The target is a winged helix-turn-helix protein from Halomonas, or possibly one domain of it: MKKRFVAPLTEPEQQTLTSAYHHGEKRALRRRAHAILLSDQGHTINQISEILQVRRDAVSRWFKQWEVSGFDGLIHSRPSVTKRTGDGNGHTSV

Our starting binder is a nanobody, numbered sequentially along its chain: QVQLQESGGGLVQAGGSLRLSCAASGRTGDPILMAWFRQTPGKEREFVAAISMRSDFTLYADSVKGRLTISRGNAKNTVSLQMNVLKPDDTAVYYCAAIFSYNGKREVYWGQGTQVTVSS

Backbone model:
Amino acid sequence: MKKRFVAPLTEPEQQTLTSAYHHGEKRALRRRAHAILLSDQGHTINQISEILQVRRDAVSRWFKQWEVSGFDGLIHSRPSVTKRTGDGNGHTSV
Amino acid sequence: QVQLQESGGGLVQAGGSLRLSCAASGRTGDPILMAWFRQTPGKEREFVAAISMRSDFTLYADSVKGRLTISRGNAKNTVSLQMNVLKPDDTAVYYCAAIFSYNGKREVYWGQGTQVTVSS
């Protein structure tokens, strides 16, 4: 299977995503922004899934929504499904 | 070619207010995101606020939250930054940026900046 990364980020995208990761009001936005930044830094979907403790299909969906809609794809994305085993949290988080 | 024009900068006393405006022109099509950044001499440009032009979702840096408000302007492809309770630390050149999505590619344009100076 081909390894998938986001397209290289422009400077304003990188800075805005960095701010969303550090300062976004909702945890979901912070996680999704972090995922995009990790991909730009060369991390695979599998690595991002492990780092963030989310399902690989959620990461893949975020990449697609980012590519299609930019920030709106991260703000209006469906809630992630947290991995049941190995993450230590097991419950609702947005 | 797309051009962004900022306006509304100036000198104001601490505690005062300013309203910055930015208009994008020069091409058909709408930006997907417009944002404000600021820069002081010798420092890197920092994010201030962004608004999605599709959904009006806003995002703010923690340092300006509750004091600065980004919103759509009255004209097409225009945004404003209402700046209240200004502090000397808000002194900077404020830049507008607009991001377009075109055939799956992101294109970014910057304004030339407008100076905001807050005196004590």

All the structures here are computed, so take every effect on binding as a prediction rather than a measurement.

We begin with the starting nanobody as our template, and with p.Leu33Glu/p.Ser55Asp. The binder's Leu33, in CDR1, rests against target Phe71, and its Ser55, in CDR2, hydrogen-bonds to target Asp72. With both changes applied, predicted binding goes down. The pose shifts: Glu33 still meets Phe71, but Asp55 bonds to target His76 instead, and CDR3 loses some packing. Negative charges may suit neither site, though this pair cannot apportion the blame.

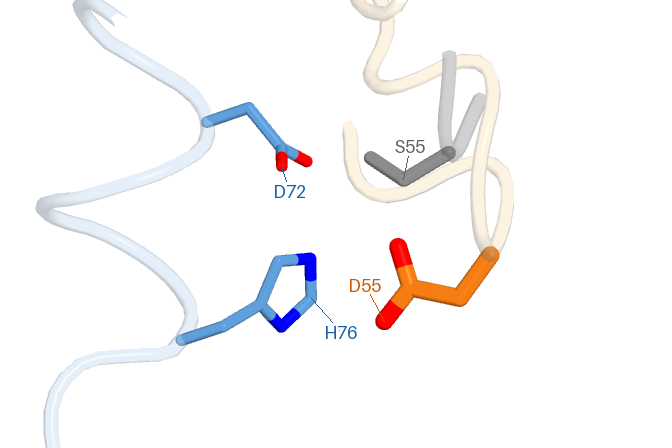
Here is p.Ser55Asp near target Asp72 and His76, with the old side chain gray, the new one orange and target residues blue. Dashes in these pictures mark polar contacts in a single prediction; the text follows the consensus of the predictions, so the two can differ.

Next, p.Ser55Thr alters only the serine that bonds to target Asp72. Against the template, it is predicted to leave binding about the same. Threonine makes the same bond, presumably because it also offers a small hydroxyl-bearing side chain. The template stays.

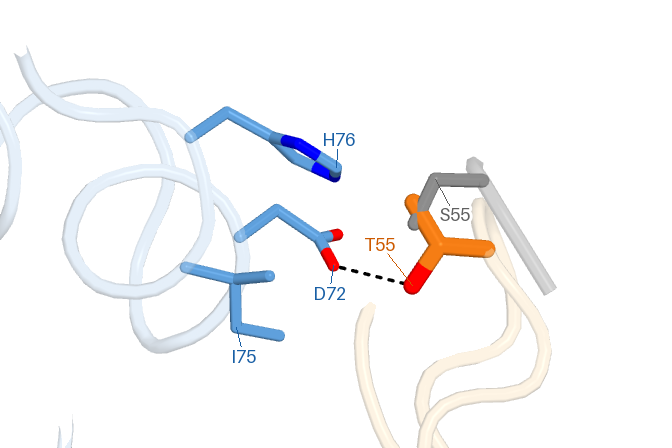
This is p.Ser55Thr beside target Asp72, Ile75 and His76.

Binder Ser52, also in CDR2, hydrogen-bonds to target Asp72 too, and we try p.Ser52His. This mutant is predicted to be a weaker binder. It yields no trustworthy pose, so we can only suspect that the ring fits poorly where serine sat.

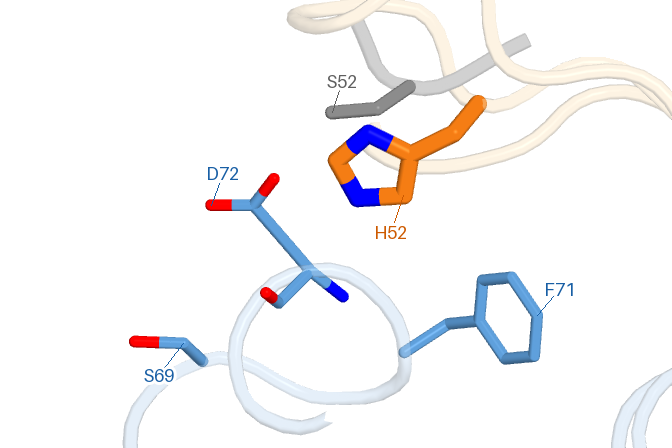
We see p.Ser52His with target Ser69, Phe71 and Asp72.

Now take p.Ser55Asp alone, again replacing a hydrogen-bond partner of target Asp72. The expectation is that it weakens binding. The new carboxylate sits close to that of Asp72, and repulsion probably outweighs the contacts gained elsewhere.

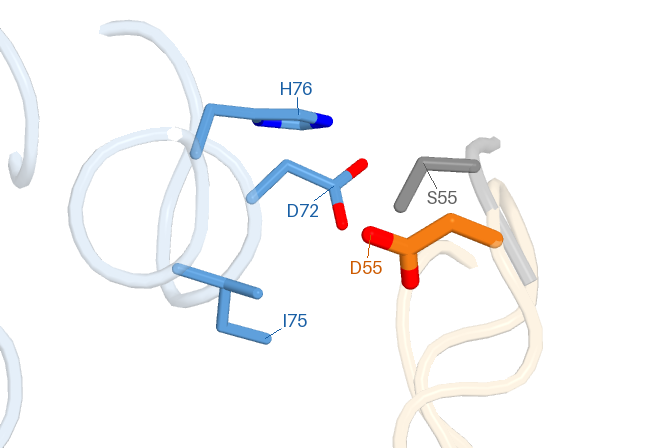
Here p.Ser55Asp appears with target Asp72, Ile75 and His76.

With p.Leu33Lys we return to the leucine lying against target Phe71. According to the prediction, the binder becomes far worse at holding the target. No reliable pose emerges. As with glutamate, a charge may be unwelcome on this hydrophobic patch.

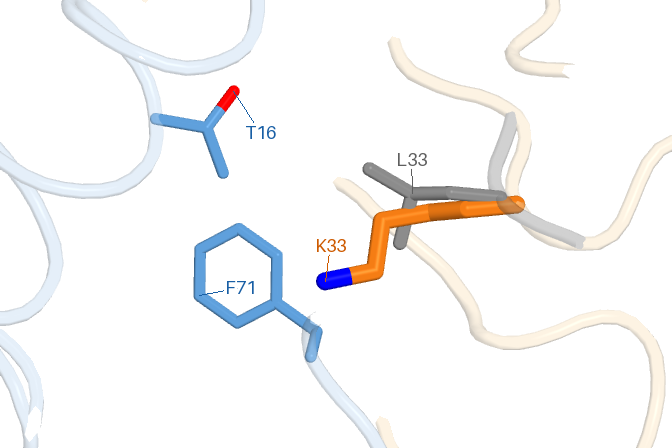
The p.Leu33Lys mutant is laid onto the template's pose, near target Thr16 and Phe71.

In CDR3, the binder's Arg106 lies along target Glu13 and forms a salt bridge with it. If we apply p.Arg106Tyr, predicted binding falls sharply. The placement of the nanobody becomes uncertain, plausibly because tyrosine cannot supply the positive charge.

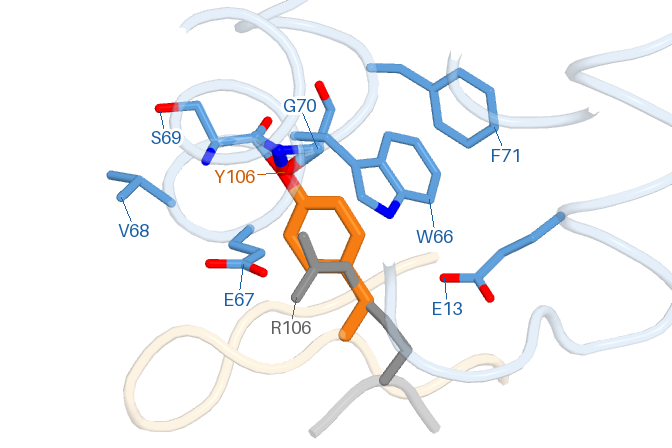
This is p.Arg106Tyr with target Glu13 and the stretch from Trp66 to Phe71.

The change p.Arg106Leu replaces that same partner of target Glu13 with an aliphatic side chain. It is predicted to leave a much poorer binder than the template. Again there is no dependable pose, which suggests that hydrophobic bulk cannot stand in for the salt bridge.

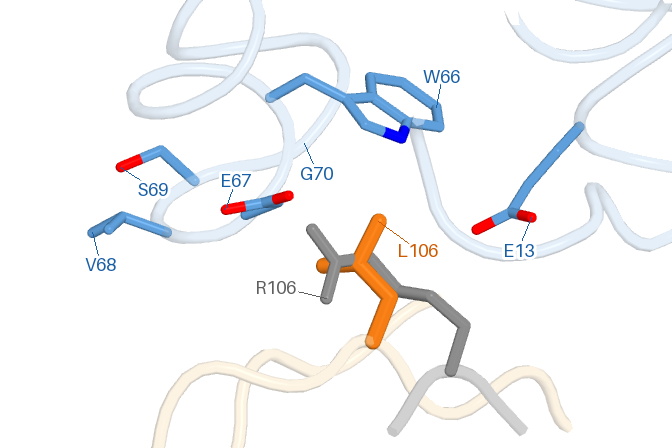
We see p.Arg106Leu with target Glu13 and Trp66 through Gly70.

Consider p.Leu33Lys/p.Arg54Tyr. Binder Leu33 touches target Phe71, while Arg54, in CDR2, only grazes target Val68, Ser69 and Asp72. This variant is modelled as a far weaker binder. Its pose is unresolved, and since Lys33 alone does similar harm, we learn little about the tyrosine.

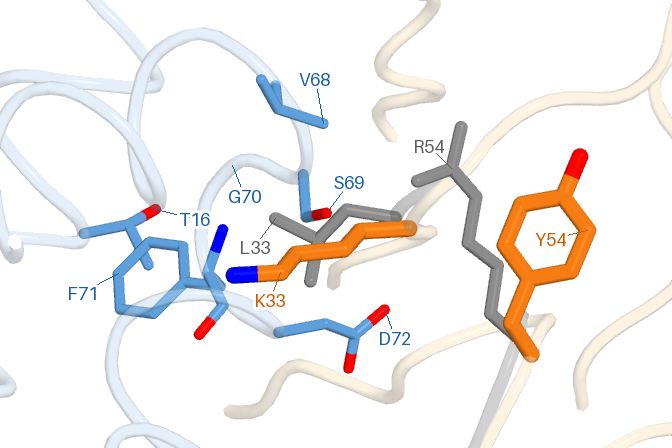
The p.Leu33Lys/p.Arg54Tyr mutant is laid onto the template's pose, near target Thr16, Phe71 and Asp72.

Then comes p.Ser52Ile/p.Leu59Asn, both in CDR2, where the serine bonds to target Asp72 and the leucine touches target Ala20. We expect the pair to leave binding roughly unchanged. Ile52 now leans on target Phe71, and Asn59 meets target Thr16 and hydrogen-bonds to Ser19, while framework contacts rearrange. Gains may simply offset losses, and we keep the template.

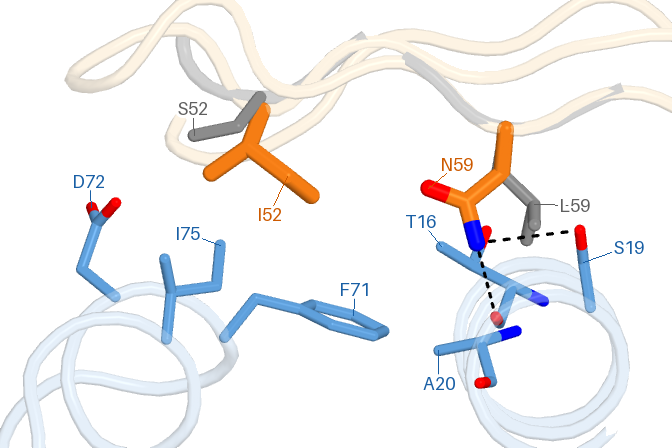
For p.Ser52Ile/p.Leu59Asn, the old binder is laid onto the new pose, near target Thr16, Ser19, Phe71 and Asp72.

Binder Ser101, in CDR3, has no consistent contact with the target, and we try p.Ser101Leu. By the prediction, this makes the binder better at holding on. Leucine reaches target Val68, and binder Arg106 now also lies against target Trp66. The likely benefit is covering a hydrophobic surface that serine left unused. This mutant becomes the template.

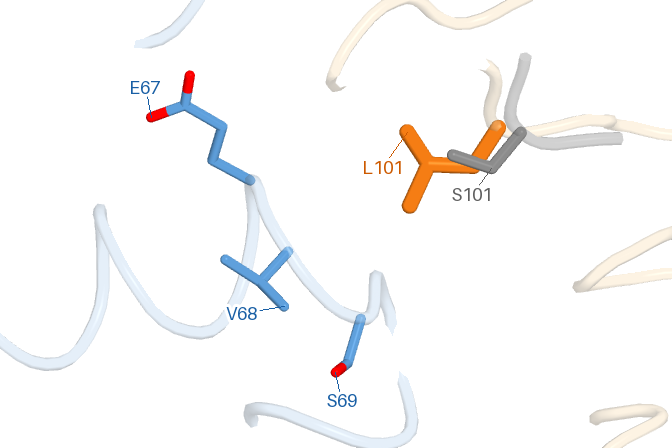
Here is p.Ser101Leu beside target Glu67, Val68 and Ser69.

On this template we revisit p.Ser55Asp, at the serine bonded to target Asp72. With it applied, computed binding drops steeply. Aspartate bonds to target His76 but again lies near Asp72, and binder Arg106 loses a hydrogen bond to the backbone of target Trp66. The histidine contact apparently cannot pay for bringing like charges together.

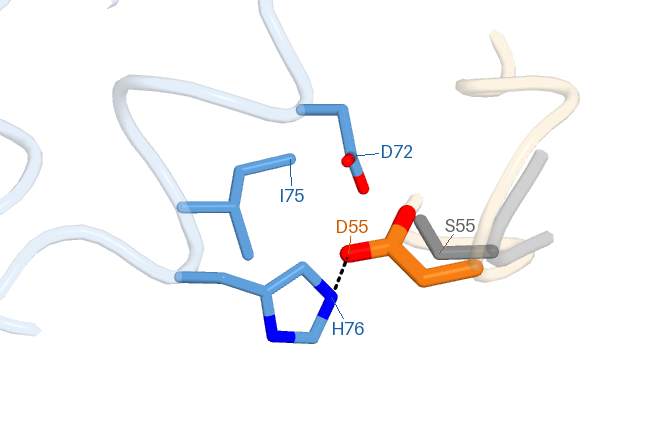
This view shows p.Ser55Asp among target Asp72, Ile75 and His76.

Next is p.Arg106Asn. By now the binder's arginine pairs with target Glu13, touches Trp66, and bonds to the backbones of Trp66 and Glu67. Against the template, we get a poorer predicted binder. Asparagine still touches and hydrogen-bonds to Glu13, but the other contacts go, and binder Ile99 loses Glu13. Arginine's reach and charge both seem to matter.

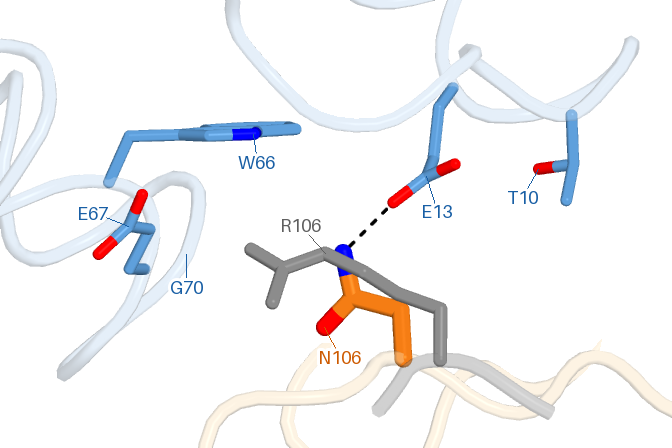
We see p.Arg106Asn with target Glu13, Trp66 and Glu67.

The change p.Phe57Tyr concerns a CDR2 ring nestled against target Leu29 and Ile75. The mutant is predicted to be a stronger binder. Tyrosine keeps those contacts, adds target Phe71, and hydrogen-bonds to the backbone of target Glu25, in a loop. Its hydroxyl probably adds a polar anchor without sacrificing hydrophobic fit. We carry it forward.

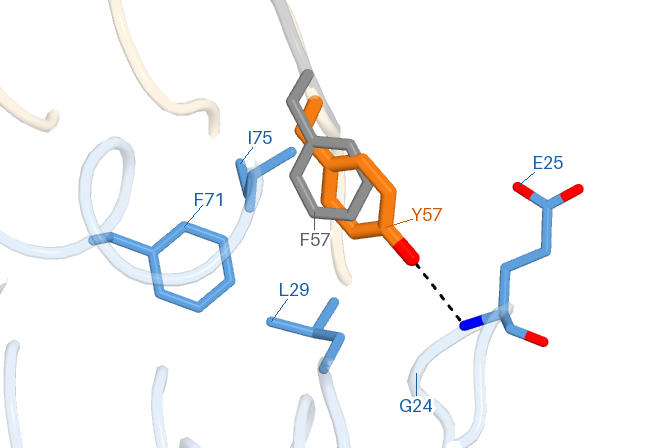
Here is p.Phe57Tyr with target Glu25, Leu29, Phe71 and Ile75.

Now take p.Met53Trp/p.Ile99Val. Binder Met53, in CDR2, just brushes target Asp72, and Ile99, in CDR3, sits on target Pro12 and Glu13. The expectation is that the pair strengthens binding. Trp53 bonds to Asp72 through its backbone, Val99 keeps isoleucine's partners, and binder Leu33, Phe47 and Ala97 gain contacts with target Glu13, Thr16 and Pro12, respectively. The nanobody may seat more snugly, but neither change can be credited alone. Both enter the template.

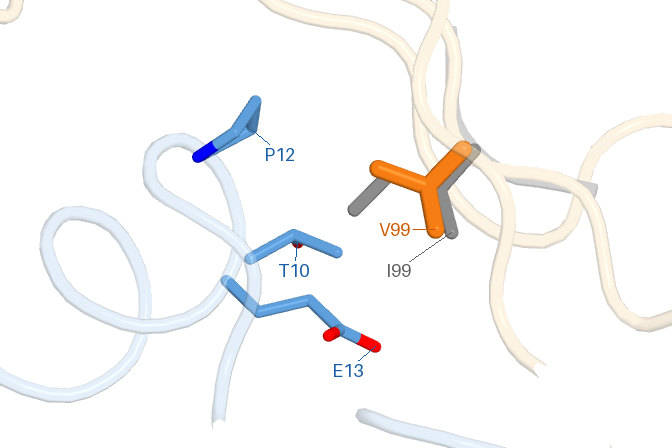
This is p.Ile99Val beside target Thr10, Pro12 and Glu13.

With p.Pro31Ile we change a CDR1 residue that makes no lasting target contact. According to the prediction, the binder is about as good at holding the target as before. Isoleucine makes no lasting contact either, which probably explains this, although some packing elsewhere is lost. Proline stays.

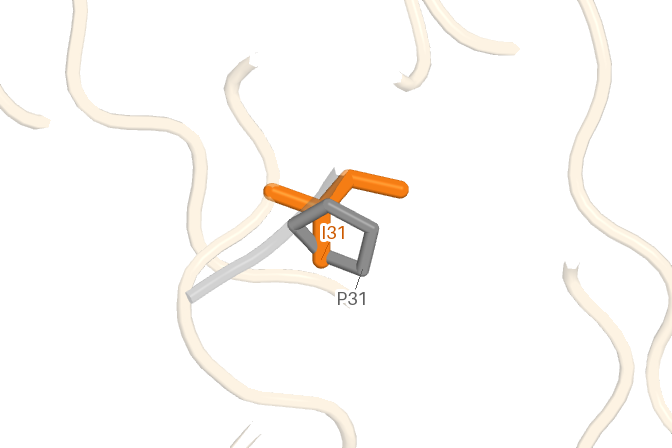
We see p.Pro31Ile, with no target residue near enough to draw.

We turn to p.Ser55Leu, where the binder's serine now hydrogen-bonds to target Asp72 and His76, with a backbone bond to Asp72 as well. If it is applied, predicted binding stays essentially flat. Leucine retains the backbone bond and rests against target Asp72, Ile75 and His76. Packing seems able to substitute for the hydroxyl, and the template is unchanged.

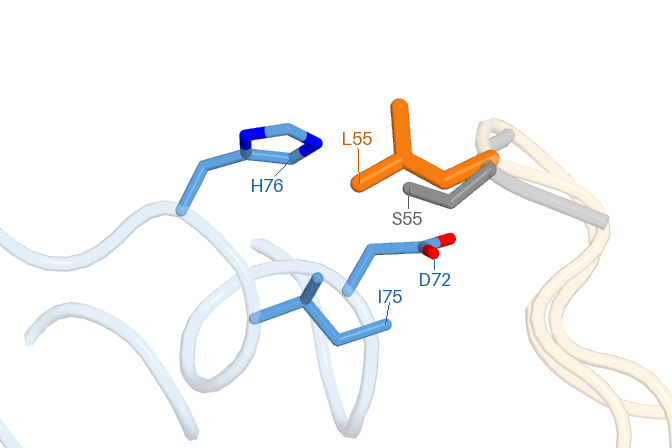
Here p.Ser55Leu appears with target Asp72, Ile75 and His76.

In p.Ser52Lys/p.Trp53Arg, both original binder residues hydrogen-bond to target Asp72, the tryptophan through its backbone. Against the template, the pair is predicted to leave a far poorer binder. Lys52 does form a salt bridge with Asp72, but Arg53 finds no stable partner, and the backbone bonds from binder residues 53 to 55 disappear. The new charges may unseat the loop, though we cannot separate their effects.

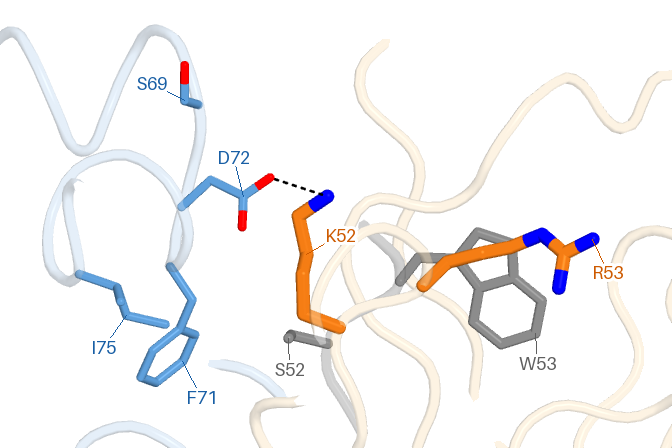
This is p.Ser52Lys/p.Trp53Arg near target Ser69, Phe71, Asp72 and Ile75.

The best design overall is therefore p.Met53Trp/p.Phe57Tyr/p.Ile99Val/p.Ser101Leu, predicted to bind far better than the starting nanobody, with a confidently modelled interface.

Its sequence is: QVQLQESGGGLVQAGGSLRLSCAASGRTGDPILMAWFRQTPGKEREFVAAISWRSDYTLYADSVKGRLTISRGNAKNTVSLQMNVLKPDDTAVYYCAAVFLYNGKREVYWGQGTQVTVSS

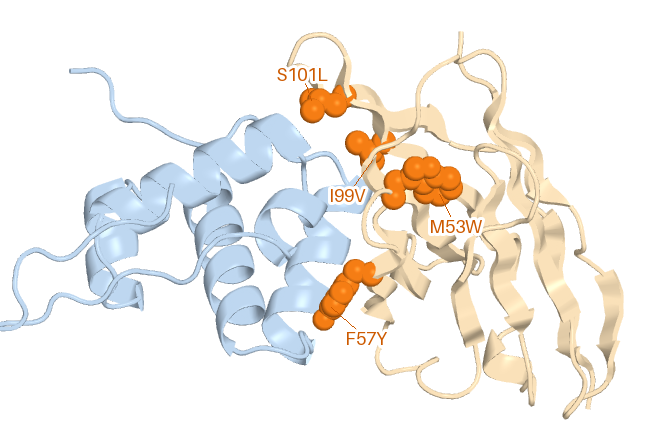
The whole final complex shows the target in pale blue, the binder in pale orange, and the side chains that differ from the start as orange spheres.

So what does this target want? The predictions favor arginine at binder position 106, pairing with target Glu13 and reaching Trp66. They favor leucine at 101 against target Val68, and tyrosine at 57, which joins the hydrophobic patch of target Leu29, Phe71 and Ile75 to the backbone of Glu25. Binder Leu33, Phe37, Phe47, Val99, Val108 and Trp110 spread nonpolar side chains over the target helix around Pro12 and Thr16, though most of these go untested.

Around target Asp72, the predictions favor a CDR2 loop that keeps its backbone hydrogen bonds, with serine at 52 and a neutral residue at 55, where serine, threonine and leucine all serve. Tryptophan at 53 and valine at 99 are supported only as a pair. The predictions argue against aspartate at 55, a charge at 33, histidine at 52 and giving up Arg106. They also warn against lysine at 52 combined with arginine at 53, because a new salt bridge need not make up for the hydrogen bonds lost around it.